# A nanobody interface on RnfC

## The site

Charged and nonpolar side chains lie side by side on this site, so a binder has to cover exposed carbon without stranding a charge away from water or a partner. The target was the electron transport complex subunit RnfC from Clostridia, possibly a single domain of it, and the binder was a nanobody (VHH). Every structure and binding outcome described here was computed, not measured.

Target sequence: MTEMTGVVRKVRLMLSQHIGAPAVPVVREGDLVEKGQMIAEPAQGLSVAIHASVSGRVVEVTEKYVIIYNSSE

Starting nanobody: QVQLQESGGGLVQAGGSLRLSCAASGSIRSIGDMDWDRQAPGKQRELVATIISSGNTIYADSVKGRFTISRDNAKNTVYLQMNSLKPEDTAVYYCNAHIELRRGEPRDYWGQGTQVTVSS

Structure prediction before any mutation:
């Protein structure tokens, strides 16, 4: 298998990754985020924070997920 | 059950155009982001274009200005208009969609792929 570099990546980060209430986004469409940055905080009750798995631009925020676009620049 | 069916691939000379379609069928409540990916022989699969539920679009740098992704939500169909084709666009093109069913977690679905071959 031959690997290519420079691949554009899109990640969808689900706001609910466990039993419990979905995390509440703290970012908006258009924001730049860094890998590891908190993008959603825990809701009331049983909930966990969500952090960006890649650096990039937030391109969609919904009640269920956040999409980040990471281009190789 | 959800099925994605691609069409529109084929052989075309450099500089030519093709329009790919991908229709989703089944018990669908809503469709989120829809993508076209491609994989050339000996290379890793790469994202070509995406259209998110709001209608905003994202393109790989290698196709910007030449390819246009669009969707028809009434038909649960995504399109890829491919203009000014180059030999390096030769690949199998895959449709992908994030789909919410009436019950259960949303899931990603993929089509079988359609071959696009661009000759000099």
């Amino acid at each position: 298998m031959t690997e290519m570099t420079g691949v554009v990546r899109k990640v969808r980060l689900m706001l609910s990754q466990h039993i419990g209430a979905p995390a509440v986004p703290v970012v908006r469409e258009g924001d730049l985020v860094e890998k590891g940055q908190m993008i959603a905080e825990p809701a009331q009750g049983l909930s966990v924070a969500i952090h960006a798995s890649v650096s990039g631009r937030v391109v969609e925020v919904t009640e269920k997920y956040v999409i980040i676009y990471n281009s190789s620049e | 059950q959800v099925q994605l069916q691609e069409s529109g691939g084929g052989l075309v000379q450099a500089g030519g155009s093709l329009r790919l379609s991908c229709a989703a069928s089944g018990s669908i409540r809503s469709i989120g982001d829809m993508d076209w990916d491609r994989q050339a022989p000996g290379k890793q699969r790469e994202l070509v274009a995406t259209i998110i539920s709001s209608g905003n679009t994202i393109y790989a740098d290698s196709v910007k200005g030449r390819f246009t992704i669009s969707r028809d939500n009434a038909k649960n169909t995504v399109y890829l208009q491919m203009n000014s084709l180059k030999p390096e666009d030769t690949a199998v093109y895959y449709c992908n969609a994030h789909i919410e069913l009436r019950r259960g977690e949303p899931r990603d679905y993929w089509g079988q792929g359609t071959q696009v071959t661009v000759s000099s």

Numbering runs sequentially along each chain and follows no antibody scheme. The target's strands presented basic K10 and R12, acidic E60, and the largely nonpolar M14, V59, Y65, I67 and Y69, with K64 in a loop.

In the starting binder, D33 and D35 formed salt bridges with target K10, D33 and D108 with R12, and E100 with K64. Its CDR2 lay against K10, V59, E60 and Y69. A script chose the substitutions, which were all in the binder. Each mutant was built on and compared with the reference, meaning the best design up to that point.

## The strand face

The first mutant changed T to M at position 50 and I to P at position 58, and was predicted to impair binding. Binder T50 had rested against target K10, and I58 against V59 and Y69. The mutant could not be placed reliably, so its contacts are unknown. Proline may have distorted the strand beside CDR2.

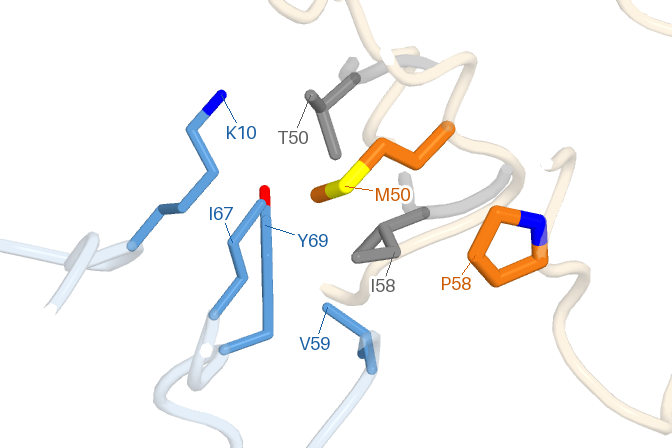
T to M at position 50 and I to P at position 58 near target K10, V59, I67 and Y69, with old side chains gray, new ones orange and target residues blue. Throughout, dashed lines are the polar contacts of just the one model drawn; some don't hold up in repeat predictions, and the text doesn't count them.

With I to F at position 58 and E to P at position 100, computed binding went down. No trustworthy arrangement emerged. Proline could not replace the salt bridge from binder E100 to target K64, and a ring may have fitted poorly against V59 and Y69.

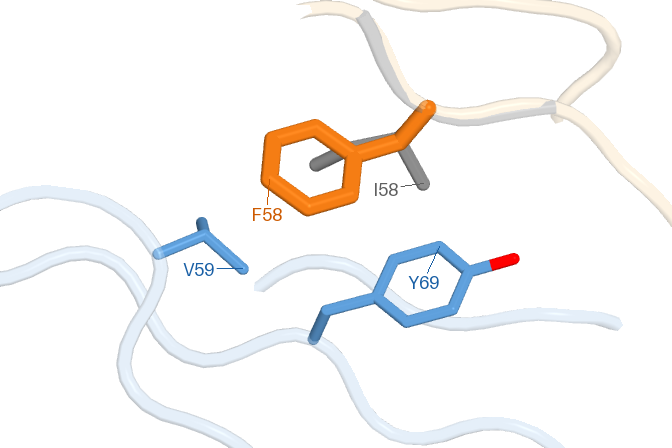
I to F at position 58, laid onto the earlier design's pose, with target V59 and Y69.

For D to F at position 33 and S to Y at position 54, the predicted effect was negative. Binder D33 had bridged target K10 and R12 and touched I67, whereas S54 only grazed E60. The binding geometry became uncertain, possibly because an acid had been removed from between two positive charges.

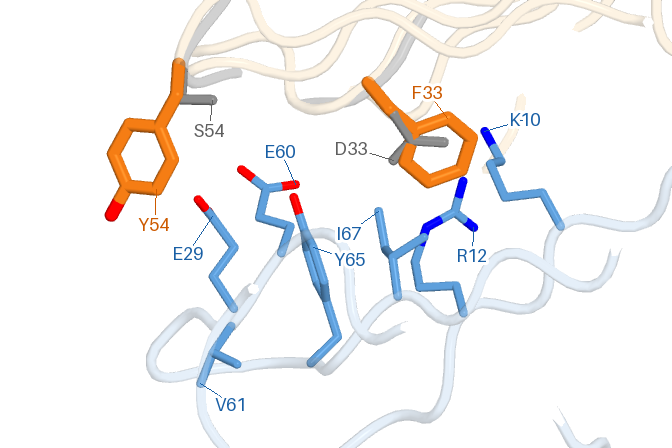
D to F at position 33 and S to Y at position 54, laid onto the earlier design's pose, with target residues including K10, R12 and E60.

Changing T to F at position 50 and H to F at position 98 was predicted to stabilize the complex greatly. Binder F50 kept the contact with target K10 and extended to V59, I67 and Y69. F98 gave up the histidine's hydrogen bond to R12 but still lay against it, and added M14 and Y65. Burial of more nonpolar surface probably explained the gain, though the share of each ring was unknown. This mutant became the reference.

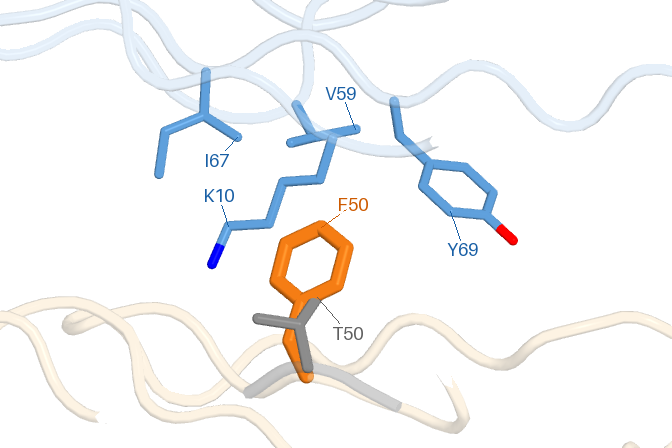
T to F at position 50 with target K10, V59, I67 and Y69.

## The rim

Y to G at position 59, together with L to D at position 101, was predicted to improve binding. Binder Y59 had made a backbone hydrogen bond to target Y69, which G59 hardly reached, and position 101 had no persistent contact in either form. Binder S53 gained a backbone hydrogen bond to E60, but binder D61 came close to the similarly charged E73 of the target. The contacts offered no clear explanation. Both substitutions were carried into the new reference.

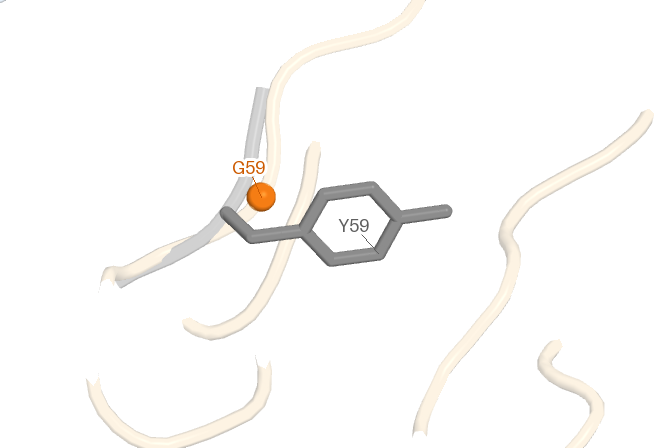
Y to G at position 59, with no target residue close enough to be drawn.

## Around K10 and R12

Computed binding fell sharply with D to P at position 33 and F to T at position 50. The mutant had no dependable placement. It lacked both the acid that paired with target K10 and R12 and the ring that covered V59 and Y69, and either loss could have mattered.

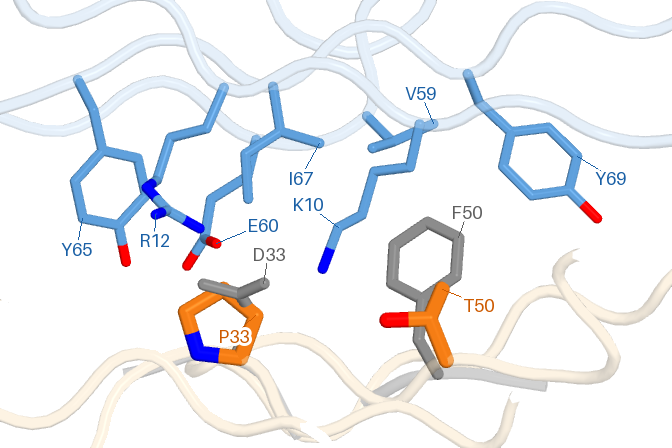
D to P at position 33 and F to T at position 50 with target residues including K10, R12, V59 and Y69.

A mutant with D to Q at position 33 and S to R at position 54 was predicted to destabilize the complex. Neutral Q33 still touched target I67 but formed no salt bridge to K10 or R12. Binder R54 found a new one with target E29. That peripheral pairing apparently did not make up for the central ones.

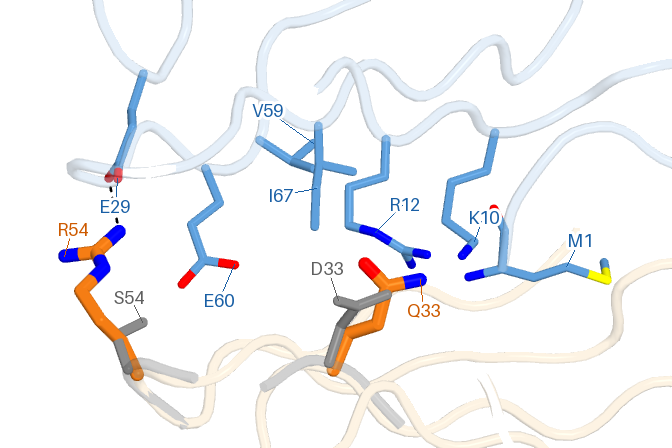
D to Q at position 33 and S to R at position 54 with target residues including K10, R12, E29 and I67.

The predicted effect of D to E at position 33 and I to S at position 52 was strongly negative. The model did not settle on a credible complex. Glutamate kept the charge facing target K10 and R12, while serine removed much of the side chain that had leaned on E60.

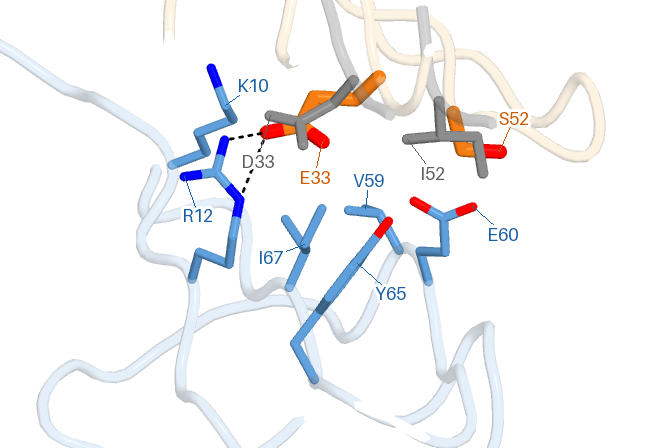
D to E at position 33 and I to S at position 52 with target residues including K10, R12 and E60.

F to H at position 50 with I to V at position 58 was predicted to impair binding severely. Both original residues had covered target V59 and Y69. The mutant's orientation was unresolved, but a more polar ring and a shorter side chain would be expected to shield that patch less well.

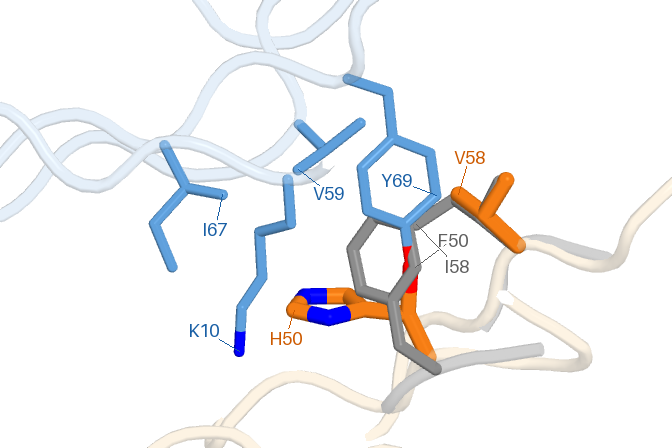
F to H at position 50 and I to V at position 58 with target K10, V59, I67 and Y69.

Replacing D with E at both positions 33 and 108 left computed binding essentially unchanged. Binder E33 still bridged target K10 and R12, and E108 still bridged R12. Charge seemed to matter more than length here, which pointed to S52 as the likelier problem in the earlier mutant containing E33. The reference kept its aspartates.

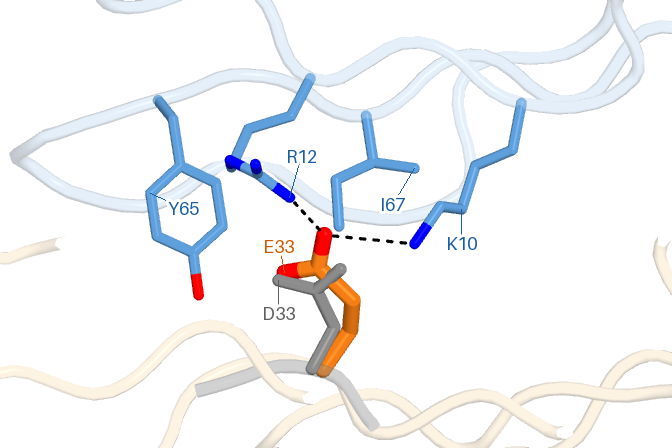
D to E at position 33 with target K10, R12, Y65 and I67.

When E to R at position 100 was combined with D to Y at position 108, computed binding went down steeply. Binder R100 put a positive charge beside target K64, where there had been a salt bridge. Y108 only brushed K10 and R12, and the bridge to R12 was gone. Lost attraction and added repulsion plausibly acted together.

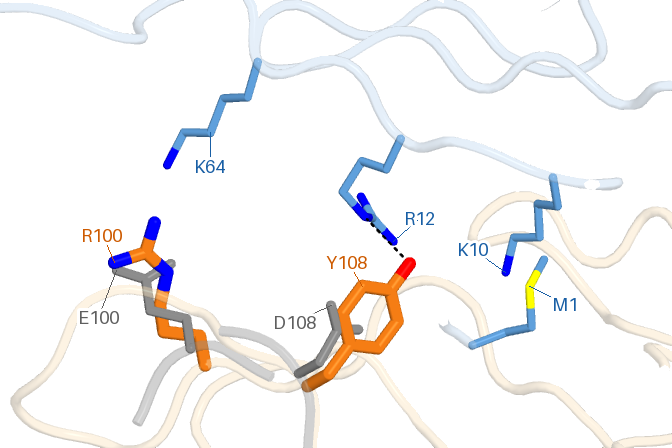
D to Y at position 108 and E to R at position 100 with target residues including K10, R12 and K64.

## The V59 and M14 patches

I to S at position 52 and F to N at position 98 were predicted to destabilize the complex substantially. Binder S52 still met target E60, but N98 touched only R12, giving up M14 and Y65. The nanobody shifted, bringing its D33 near the negative charge of E60. The smaller polar residues may have held it in place less well.

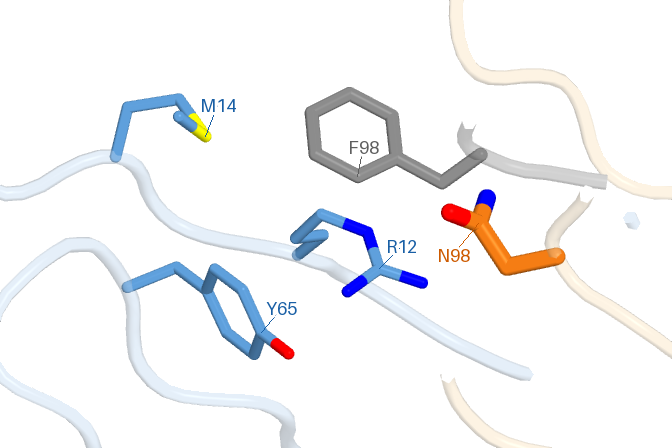
F to N at position 98 with target R12, M14 and Y65.

For G to S at position 32 and F to Y at position 50, the predicted effect was large and negative. Binder G32 had lain at the fringe of target Y65, and the mutant could not be positioned with confidence. The tyrosine hydroxyl may have fitted badly among K10, V59 and Y69, or CDR1 may have needed glycine's flexibility.

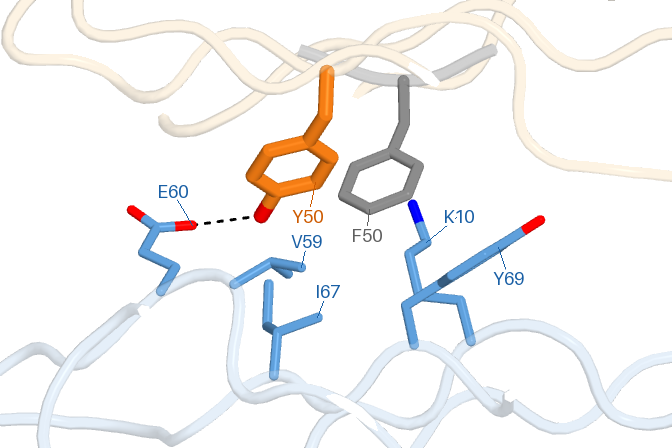
F to Y at position 50 with target K10, V59, E60, I67 and Y69.

Computed binding dropped far below the reference with F to L at position 50 and F to I at position 98. Binder I98 retained target R12, M14 and Y65, but L50 reached only K10, losing V59 and Y69. New contacts between framework L47 and target V8 evidently did not compensate.

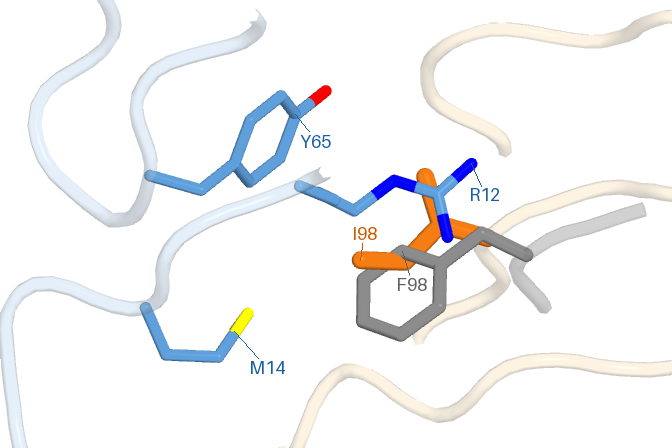
F to I at position 98 with target R12, M14 and Y65.

Pairing D to E at position 33 with F to L at position 50 was predicted to impair binding heavily. Binder E33 preserved its salt bridges, while L50 again missed target V59 and Y69. Since E33 had been tolerated alongside E108, leucine was the probable cause, perhaps because it lacks the ring's reach.

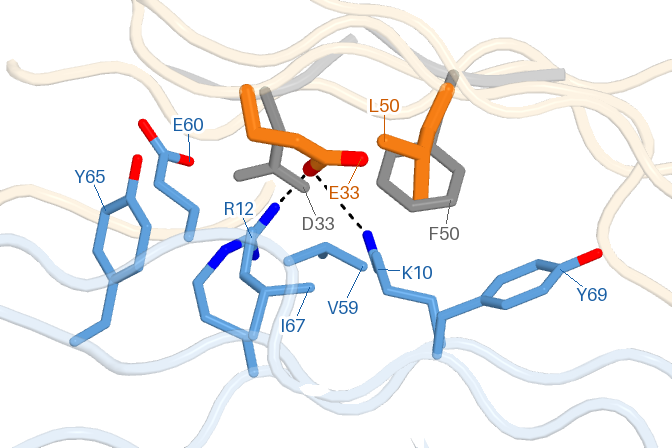
D to E at position 33 and F to L at position 50 with target residues including K10, R12, V59 and Y69.

F to D at position 98 and D to E at position 108 had a strongly negative predicted effect. Binder D98 formed a salt bridge to target R12 but lost M14 and Y65, and E108 slipped almost out of contact with R12. The new acid seemed merely to take over a pairing, at the cost of nonpolar coverage.

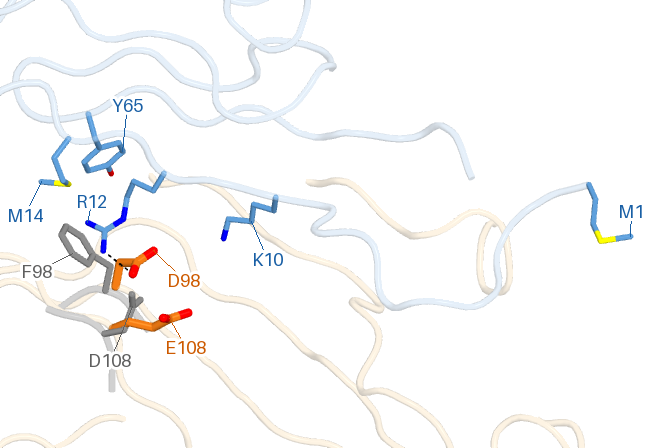
F to D at position 98 and D to E at position 108 with target residues including R12, M14 and Y65.

With F to L at position 50 and S to G at position 53, computed binding declined sharply. Binder L50 once more touched only target K10. G53 kept the backbone hydrogen bond to E60 but lacked the hydroxyl for the side-chain bond. Both losses may have contributed.

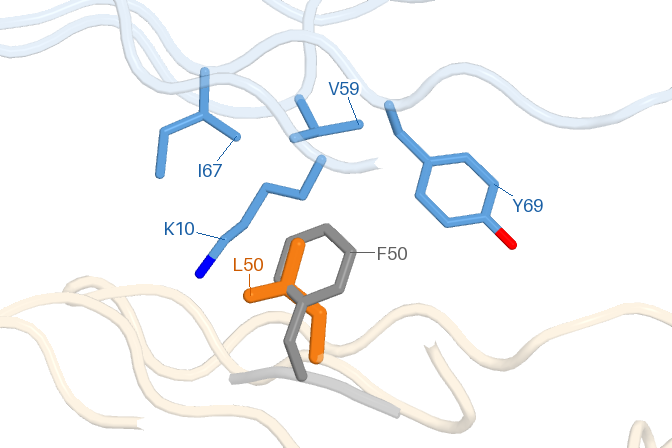
F to L at position 50 with target K10, V59, I67 and Y69.

## The E60 edge and the R12 side

I to V at position 52 and S to G at position 54 were predicted to improve binding. Binder I52 had contacted only target E60, yet the smaller V52 also met V59 and I67. G54 made a backbone hydrogen bond to E60, which S54 had scarcely reached. The unfavorable approach of binder D61 to target E73 also disappeared. Together the substitutions may have let CDR2 sit closer, and this mutant became the reference.

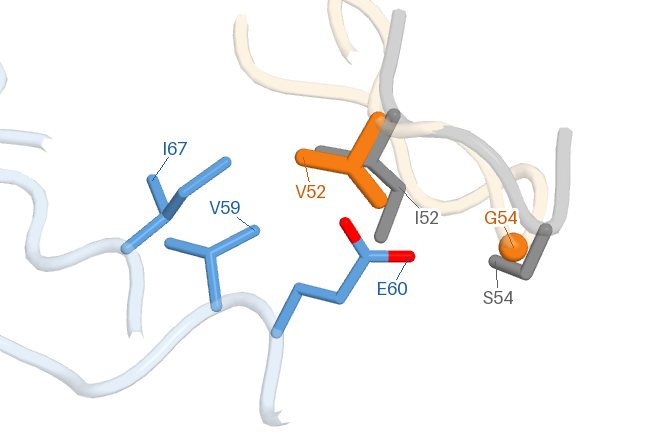
I to V at position 52 and S to G at position 54 with target V59, E60 and I67.

Changing F to V at position 98 and D to E at position 108 was predicted to destabilize the complex markedly. Binder V98 touched target R12 and Y65 but not M14, while E108 kept its salt bridge. Binder D35 and N96 gained polar contacts with R12, but F50 lost I67 and V52 lost V59. Given the earlier tolerance of E108, the missing ring was the likelier cause.

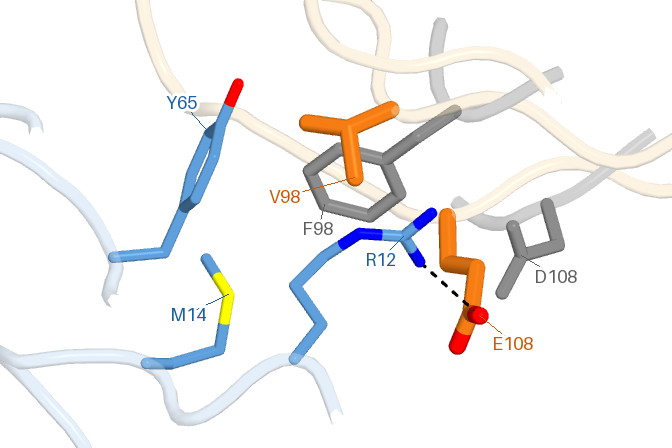
F to V at position 98 and D to E at position 108 with target R12, M14 and Y65.

## What the target wants

The best design overall differed from the start by T to F at position 50, I to V at 52, S to G at 54, Y to G at 59, H to F at 98 and L to D at 101. Its computed binding was far better, and its interface was predicted with confidence.

Final nanobody: QVQLQESGGGLVQAGGSLRLSCAASGSIRSIGDMDWDRQAPGKQRELVAFIVSGGNTIGADSVKGRFTISRDNAKNTVYLQMNSLKPEDTAVYYCNAFIEDRRGEPRDYWGQGTQVTVSS

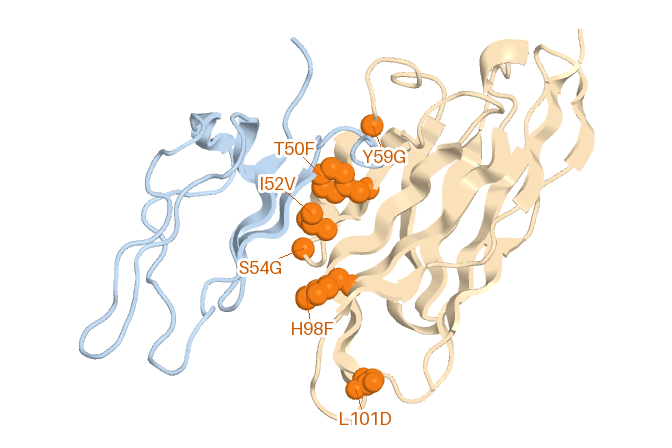
The final complex, with the target pale blue, the binder pale orange and the side chains that differ from the start as orange spheres.

The predictions favored phenylalanine at two binder positions: 50, over target K10, V59, I67 and Y69, and 98, over R12, M14 and Y65. Binder I58 and L47 added cover around Y69. They also favored acids facing the target's bases, with D33 and D35 at K10, D33 and D108 at R12, and E100 at K64. Glutamate was tolerated at 33 and 108 together.

Along target V59 and E60, the models preferred a compact CDR2, with nonpolar V52 and hydrogen bonds from S53, G54 and N56. Binder G59 and D101 had no evident role at the interface.

Because substitutions came in pairs, these individual preferences remain inferences. The predictions argued against replacing either phenylalanine, even with leucine or tyrosine at 50 or an aliphatic residue at 98. They also disfavored serine at 52, removing the acids at 33, 100 or 108, and placing a positive charge beside target K64.